Our target is a RelE/StbE family addiction module toxin from Methylopila: MIVRYTARARDHLRAIGDHIGQDDPIAAGRVLDRIGQAVSRLEAFPLSGRRGRRRGSYELLVPRLPYIVVYRMREDYVDILGVFHAARHPSTRTKP

We start from this 63-residue minibinder: NLSPPSPAERERRRQLALFLPVAIEVLSKHLRQMKAKGSPKGDIRAVERSLREKRRMLREAQQ

Computed backbone of the complex, before any changes:
């Protein structure tokens, strides 16, 4: 499978890195690296995420970090649609 | 490189070339802010080292 980042997903990553880096730039770089590593594994293991809220979408929890990668599988592609903080994403909230 | 990269390695390099510019942009912005506000020199050097490594990785990914 070929992994593709949408412009929206790249904007989300930029916002995450900007926010963390206000207090800890070294941590910002590390978090972005870990998200990138988790996404790269979808190339070989595209079904490691659980089903998302929208039909055809999937959600991968980044190991040991509070971030969820939302993606869609196509025939030959994994499209990264966005990256969200787990506390603010509906699929990780057990209550409305 | 004496042999061409495999299709899988070529795609991995492409993924890095799309991701790394975001990481470099974010760290560069923060480095400028750290220097402007006089952050500890050790912290500045740590970010500079991380930027050098990411820029190196980006160059390799674009070959």
């Amino acid at each position: 499978m070929i992994v593709r980042y949408t412009a929206r997903a790249r904007d989300h990553l930029r916002a995450i890195g900007d926010h963390i880096g206000q207090d800890d730039p070294i941590a910002a770089g590390r978090v972005l690296d870990r998200i990138g590593q988790a996404v790269s594994r979808l190339e070989a293991f595209p079904l490691s995420g659980r089903r998302g809220r929208r039909r055809g979408s999937y959600e991968l929890l980044v190991p040991r970090l509070p971030y969820i990668v939302v993606y869609r599988m196509r025939e030959d592609y994994v499209d990264i649609l966005g990256v969200f903080h787990a506390a603010r994403h509906p699929s990780t909230r057990t209550k409305p | 490189n004496l042999s061409p990269p495999s299709p899988a390695e070529r795609e991995r390099r492409r993924q890095l070339a799309l991701f790394l510019p975001v990481a470099i942009e974010v760290l560069s912005k923060h480095l400028r802010q750290m220097k402007a506000k006089g952050s500890p020199k050790g912290d500045i050097r740590a970010v500079e080292r991380s930027l050098r490594e990411k820029r190196r990785m980006l160059r390799e990914a674009q070959q």

Every structure and binding outcome we discuss is a computational prediction, not a measurement.

## Trial 1: position 50

We begin with tryptophan in place of Ser50, on the binder's second helix, where serine makes no lasting contact. The predicted interface is far better than the starting one.

The indole lies against the target's Gly29 and Asp33 and hydrogen-bonds to that aspartate. Glycine has no side chain, so it probably leaves room for a broad ring. This design becomes the reference, the best so far, on which we build.

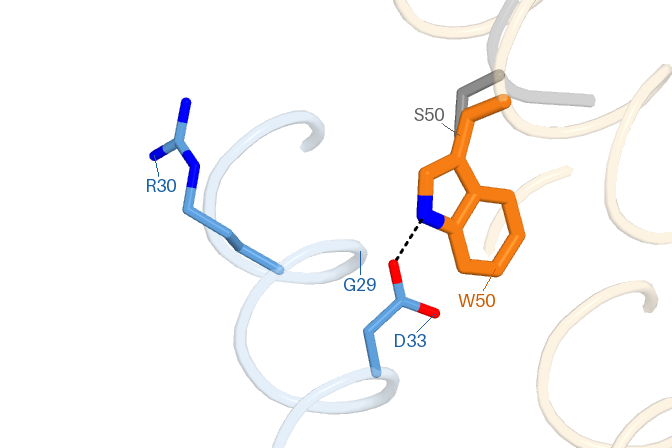
Tryptophan (orange) in place of Ser50 (gray), with target residues Gly29, Arg30 and Asp33 in blue. Each close-up shows one of several predicted models, with close polar atoms joined by dashes; the description keeps to bonds found in a majority of the models.

## Trial 2: positions 23 and 43

Next come lysine in place of Ala23, which grazes the target's Leu32 from the first helix, and methionine in place of Asp43, which meets target Ile26 from the second. Against the reference, this variant ranks far lower for predicted binding.

Lysine reaches Leu32 and forms a salt bridge with target Asp33, while methionine loses Ile26. Partly burying a charge may cost more than the bridge repays, though this trial cannot separate the changes.

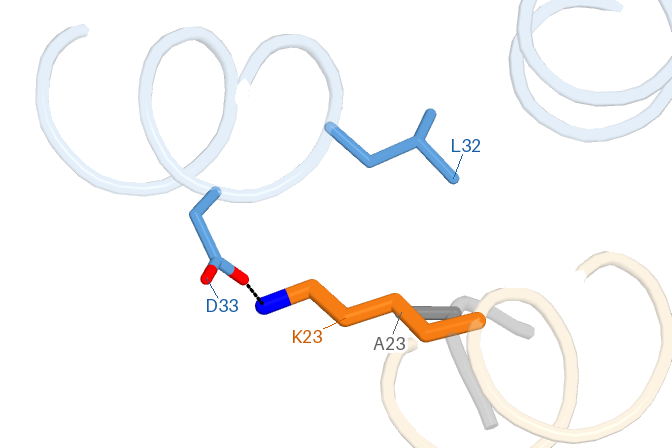
Lysine in place of Ala23, beside target Leu32 and Asp33.

## Trial 3: positions 47 and 50

Now take glutamate in place of Val47, which brushes target Pro25 and Ile26, and histidine in place of Trp50, the ring over target Gly29 and Asp33. Together they are predicted to make the design bind far worse.

Histidine keeps the Gly29 contact and the hydrogen bond but stops packing against Asp33, and glutamate stays peripheral. The smaller ring could be responsible, as could a charge near nonpolar residues.

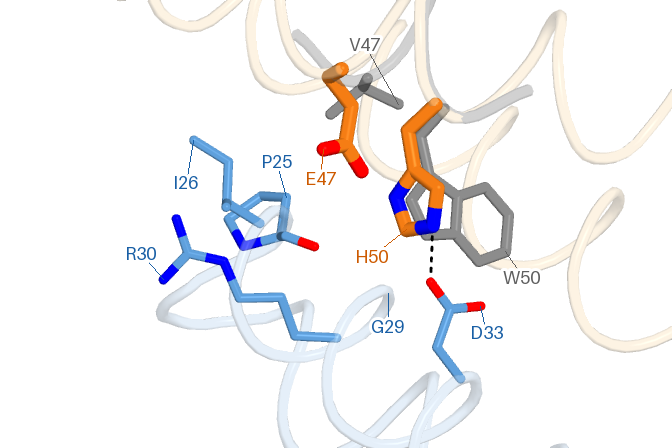
Histidine in place of Trp50 and glutamate in place of Val47, near target Pro25, Ile26, Gly29 and Asp33.

## Trial 4: positions 14 and 33

On the first helix, we have glutamate in place of Arg14, which skims target Ile2, and arginine in place of Gln33, which has no steady partner. The modelled hold on the target is tighter, so both changes carry forward.

Arginine hydrogen-bonds to the backbone of target Gly21 and rests against Gln22. The new glutamate only skims Ile2, but the binder's nearby Glu11 picks up target Met1. Either end of the helix could supply the gain.

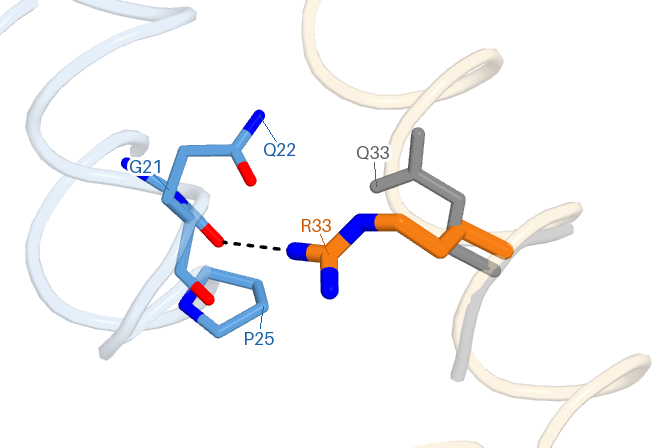
Arginine in place of Gln33, with target Gly21, Gln22 and Pro25.

## Trial 5: positions 18 and 50

Consider phenylalanine in place of Leu18, which touches target Arg4 and Tyr5, with tyrosine in place of Trp50, over target Gly29 and Asp33. Predicted affinity worsens sharply.

Phenylalanine meets the target's Tyr5, Arg10 and Leu13, while tyrosine touches Ile26 and Gly29 and hydrogen-bonds to Asp33 and the Arg30 backbone. Those contacts hardly explain the drop, although the binder does let go of target Met1 and Val3.

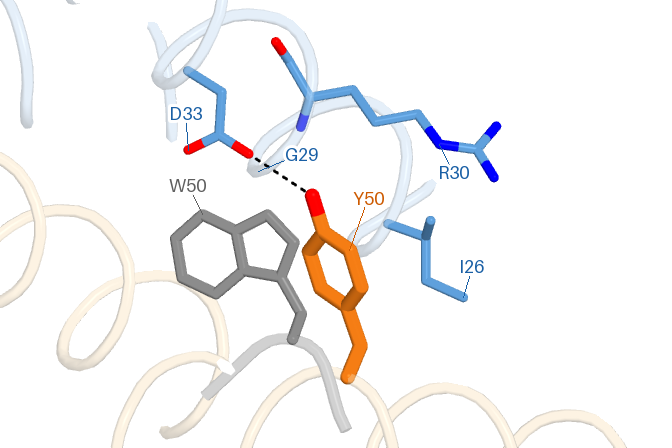
Tyrosine in place of Trp50, among target Ile26, Gly29, Arg30 and Asp33.

## Trial 6: position 23

What about leucine in place of Ala23, that light contact with target Leu32? Under this change, computed affinity goes down.

Leucine presses against target Gly29 and Leu32, while the binder's Leu27 loses Gly29. Since lysine here also belonged to a poorer design, the space may suit only a small residue.

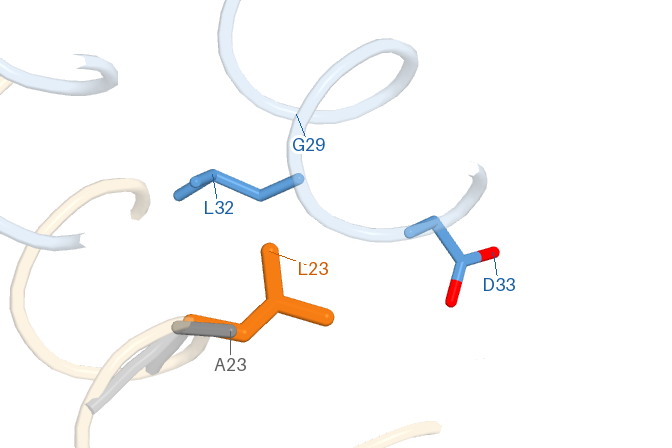
Leucine in place of Ala23, facing target Gly29, Leu32 and Asp33.

## Trial 7: positions 8 and 25

Here we have isoleucine in place of Ala8, just within reach of target Glu43, and aspartate in place of Glu25, which pairs with target Arg14. The modelled interface is much poorer than the reference's.

Isoleucine finds no stable partner, and aspartate keeps the salt bridge. Its shorter reach might shift the first helix, whose contacts with target Met1 and Tyr5 are disturbed, but neither change is tested alone.

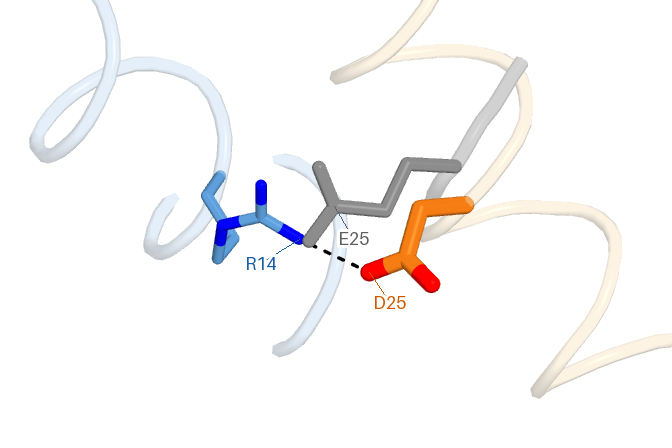
Aspartate in place of Glu25, opposite target Arg14.

## Trial 8: position 42

Next is serine in place of Gly42, a second-helix residue with no regular target contact. Set beside the reference, the variant ranks about equally for predicted binding.

Serine finds no partner either, which probably explains the indifference. The reference keeps its glycine.

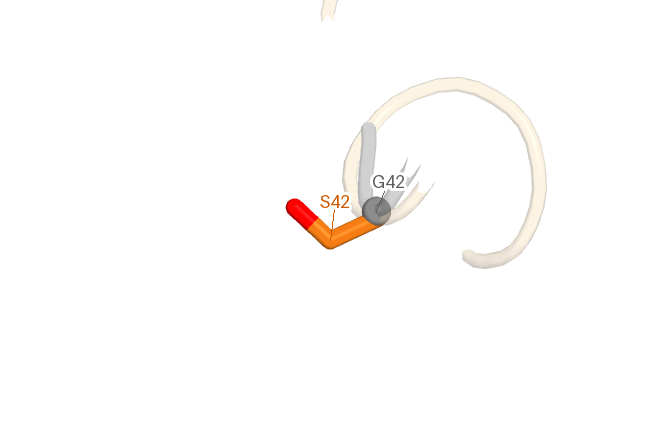
Serine in place of Gly42, with no target residue close enough to show.

## Trial 9: positions 19 and 33

The binder's Phe19 nestles among target Tyr5, Leu13, Leu32 and Gly36, and its Arg33 touches target Gly21 and Gln22. Arginine in place of Phe19, with alanine in place of Arg33, is expected to make the design bind much more weakly.

The new arginine keeps Tyr5 and Gly36 but loses both leucines, and alanine makes no lasting contact. A charge in this hydrophobic patch is a plausible culprit, though both changes may contribute.

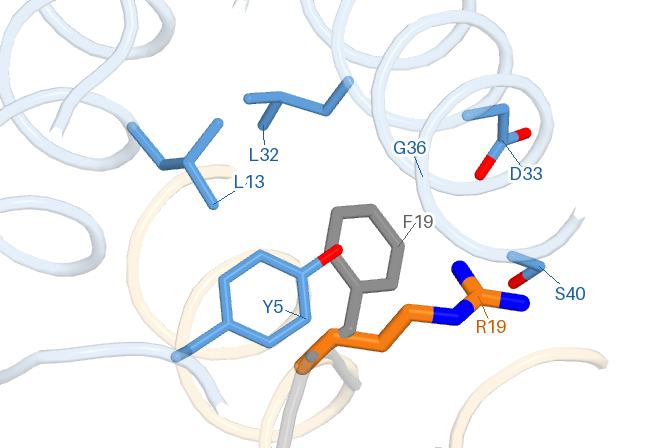
Arginine in place of Phe19, with target residues including Tyr5, Leu13, Leu32 and Gly36.

## Trial 10: positions 14 and 27

Now arginine returns in place of Glu14, which grazes target Ile2, alongside methionine in place of Leu27, which covers target Ala28 and Gly29. The predicted grip on the target loosens.

Methionine covers the same pair, arginine has no steady contact, and the binder's Glu11 loses target Met1. Perhaps Glu14 helps position its helix, or flexible methionine costs more to hold still.

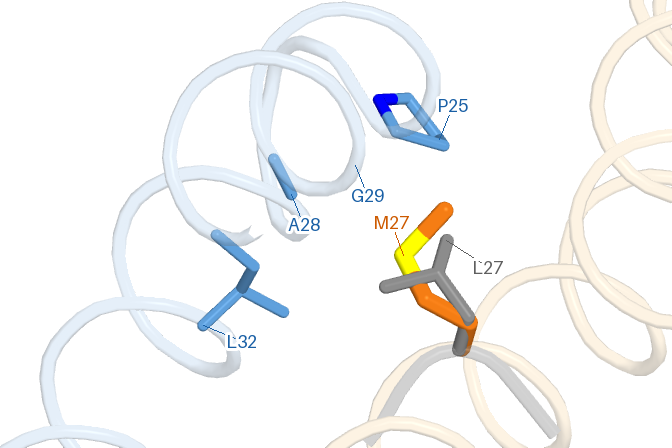
Methionine in place of Leu27, near target Pro25, Ala28, Gly29 and Leu32.

## Trial 11: positions 30 and 33

This trial puts asparagine in place of His30 and threonine in place of Arg33. The histidine hydrogen-bonds to the target's Gly17 backbone and lies against Asp18, Gly21 and Pro25, while the arginine meets Gly21 and Gln22. Modelled affinity worsens greatly.

Asparagine preserves the hydrogen bond but none of the packing, and threonine has no steady partner. That suggests the hydrogen bond alone cannot secure this region.

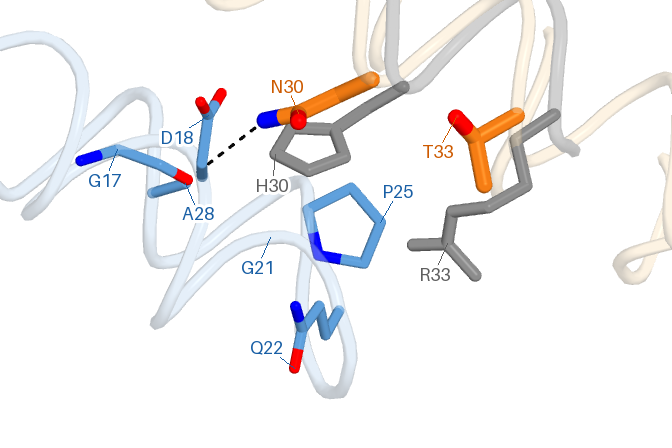
Asparagine in place of His30 and threonine in place of Arg33, along target Gly17, Asp18, Gly21, Gln22 and Pro25.

## Trial 12: positions 19 and 30

Take isoleucine in place of Phe19, in the target's patch around Leu13 and Leu32, and lysine in place of His30, over target Gly17, Asp18, Gly21 and Pro25. With this pair, expected affinity falls steeply.

Isoleucine retains only target Leu13 and Gly36. Lysine keeps Gly21 and Pro25, moving the backbone hydrogen bond to Gly21. Each covers less than the ring it replaces, so shape may matter at either site.

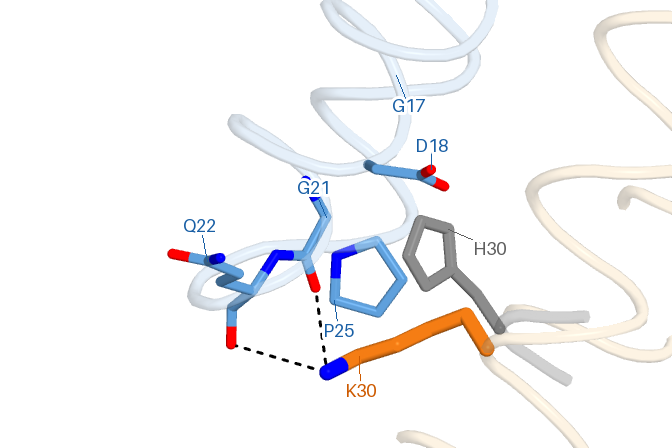
Lysine in place of His30, beside target Gly17, Asp18, Gly21 and Pro25.

## Trial 13: position 11

We turn to tryptophan in place of Glu11. This glutamate hydrogen-bonds to the target's Met1 backbone and touches Met1, Ile2 and the like-charged Glu43. The computed interface is worse than the reference's.

Tryptophan keeps only Ile2. Apparently, relieving the repulsion does not make up for the lost hydrogen bond and packing.

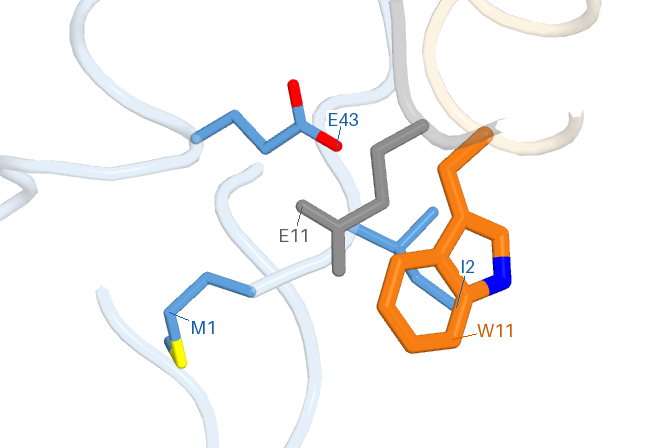
Tryptophan in place of Glu11, with target Met1, Ile2 and Glu43.

## Trial 14: position 12

One residue along, we have valine in place of Arg12, which forms a salt bridge with target Glu43. Compared with the reference, this variant ranks lower for predicted binding.

Short, uncharged valine scarcely reaches Glu43. No other contact changes, so the missing bridge is the likely reason.

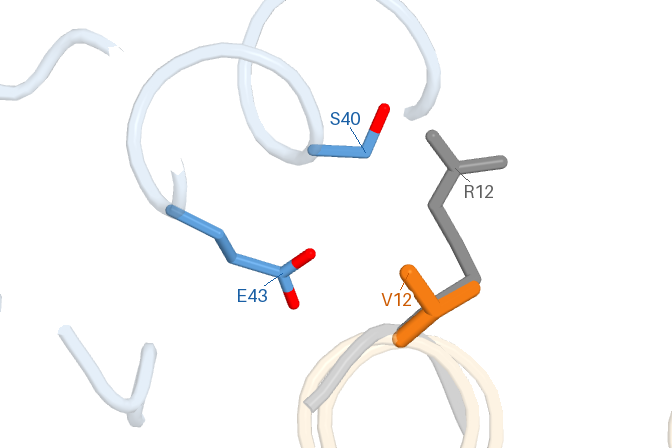
Valine in place of Arg12, near target Ser40 and Glu43.

## Trial 15: position 43

Methionine in place of Asp43, the neighbour of target Ile26, now appears alone. The design is predicted to bind about as well as before, and the reference stands.

Methionine only brushes Ile26, so that contact seems dispensable. This points to the binder's Lys23 as the likelier problem in trial 2.

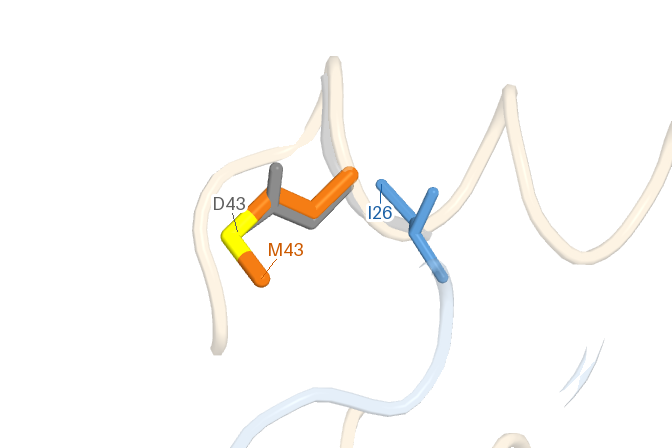
Methionine in place of Asp43, next to target Ile26.

## Trial 16: position 54

Further along the second helix comes tryptophan in place of Lys54, a salt-bridge partner of target Asp33. The computed hold on the target is looser.

The new ring lies against target Gly29 and Asp33, but the bridge disappears, as does the hydrogen bond from the binder's Trp50. Extra packing seems a poor substitute for Asp33's polar partners.

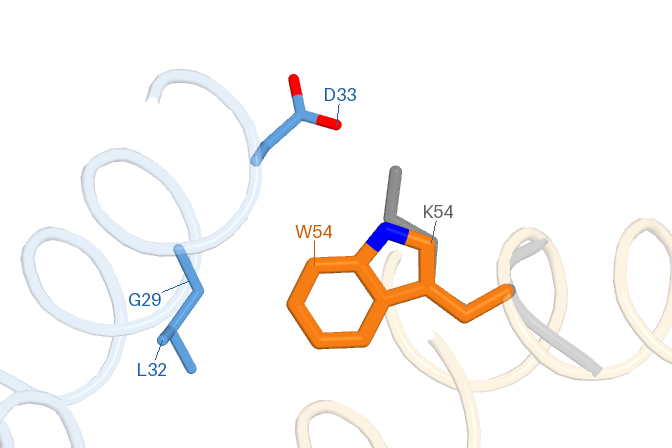
Tryptophan in place of Lys54, with target Gly29, Leu32 and Asp33.

## Trial 17: positions 7 and 21

On the first helix, consider arginine in place of Pro7 and glutamine in place of Pro21. Neither proline has a steady target contact. Predicted affinity improves, and both changes are kept.

Neither newcomer engages the target, so the effect looks indirect. The binder's Glu11 trades target Met1 for a hydrogen bond to Tyr77, and its Arg12 settles against target Ile2 and Glu43. Proline interrupts helical hydrogen bonding, so replacing it may let the helix seat better, though we cannot credit either change alone.

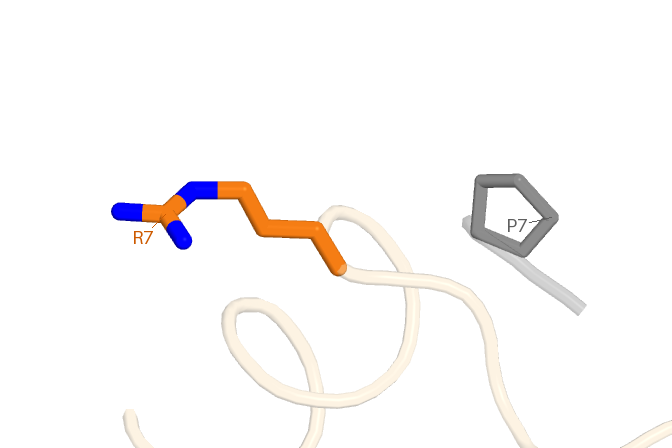
Arginine in place of Pro7, with the previous binder overlaid on the new pose and no target residue near enough to draw.

## What this target asks of a binder

The best design combines Arg7, Glu14, Gln21, Arg33 and Trp50. Its interface is confidently modelled, and its predicted binding is far better than at the start.

Here is its sequence: NLSPPSRAERERREQLALFLQVAIEVLSKHLRRMKAKGSPKGDIRAVERWLREKRRMLREAQQ

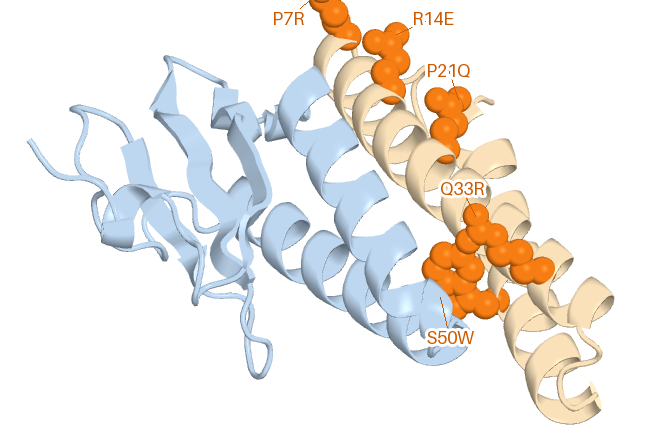
The final complex, with the target pale blue, the binder pale orange and the changed side chains as orange spheres.

The predictions favor three rings on the binder: Phe19 in the target's patch of Tyr5, Leu13, Leu32 and Gly36, His30 along the target's stretch from Gly17 to Pro25, and Trp50 over target Gly29, hydrogen-bonded to Asp33. The evidence is cleanest for Trp50, since the other two are only replaced alongside other changes. Between them, the binder's Val22, Val26 and Leu27 supply nonpolar packing.

Around that core, the models favor long polar side chains: the binder's Glu11 toward target Tyr77, Arg12 toward Glu43, Glu25 toward Arg14, Lys29 toward Asp18 and Lys54 toward Asp33. They also prefer a small residue at binder position 23 and a first helix without its two prolines. The role of the binder's Arg33 is less certain, as its contacts do not persist in the final model.

Finally, the predictions argue against shrinking the rings, putting charge into the nonpolar core, or trading polar partners for bulk. A side chain can add contacts and still lower the predicted affinity.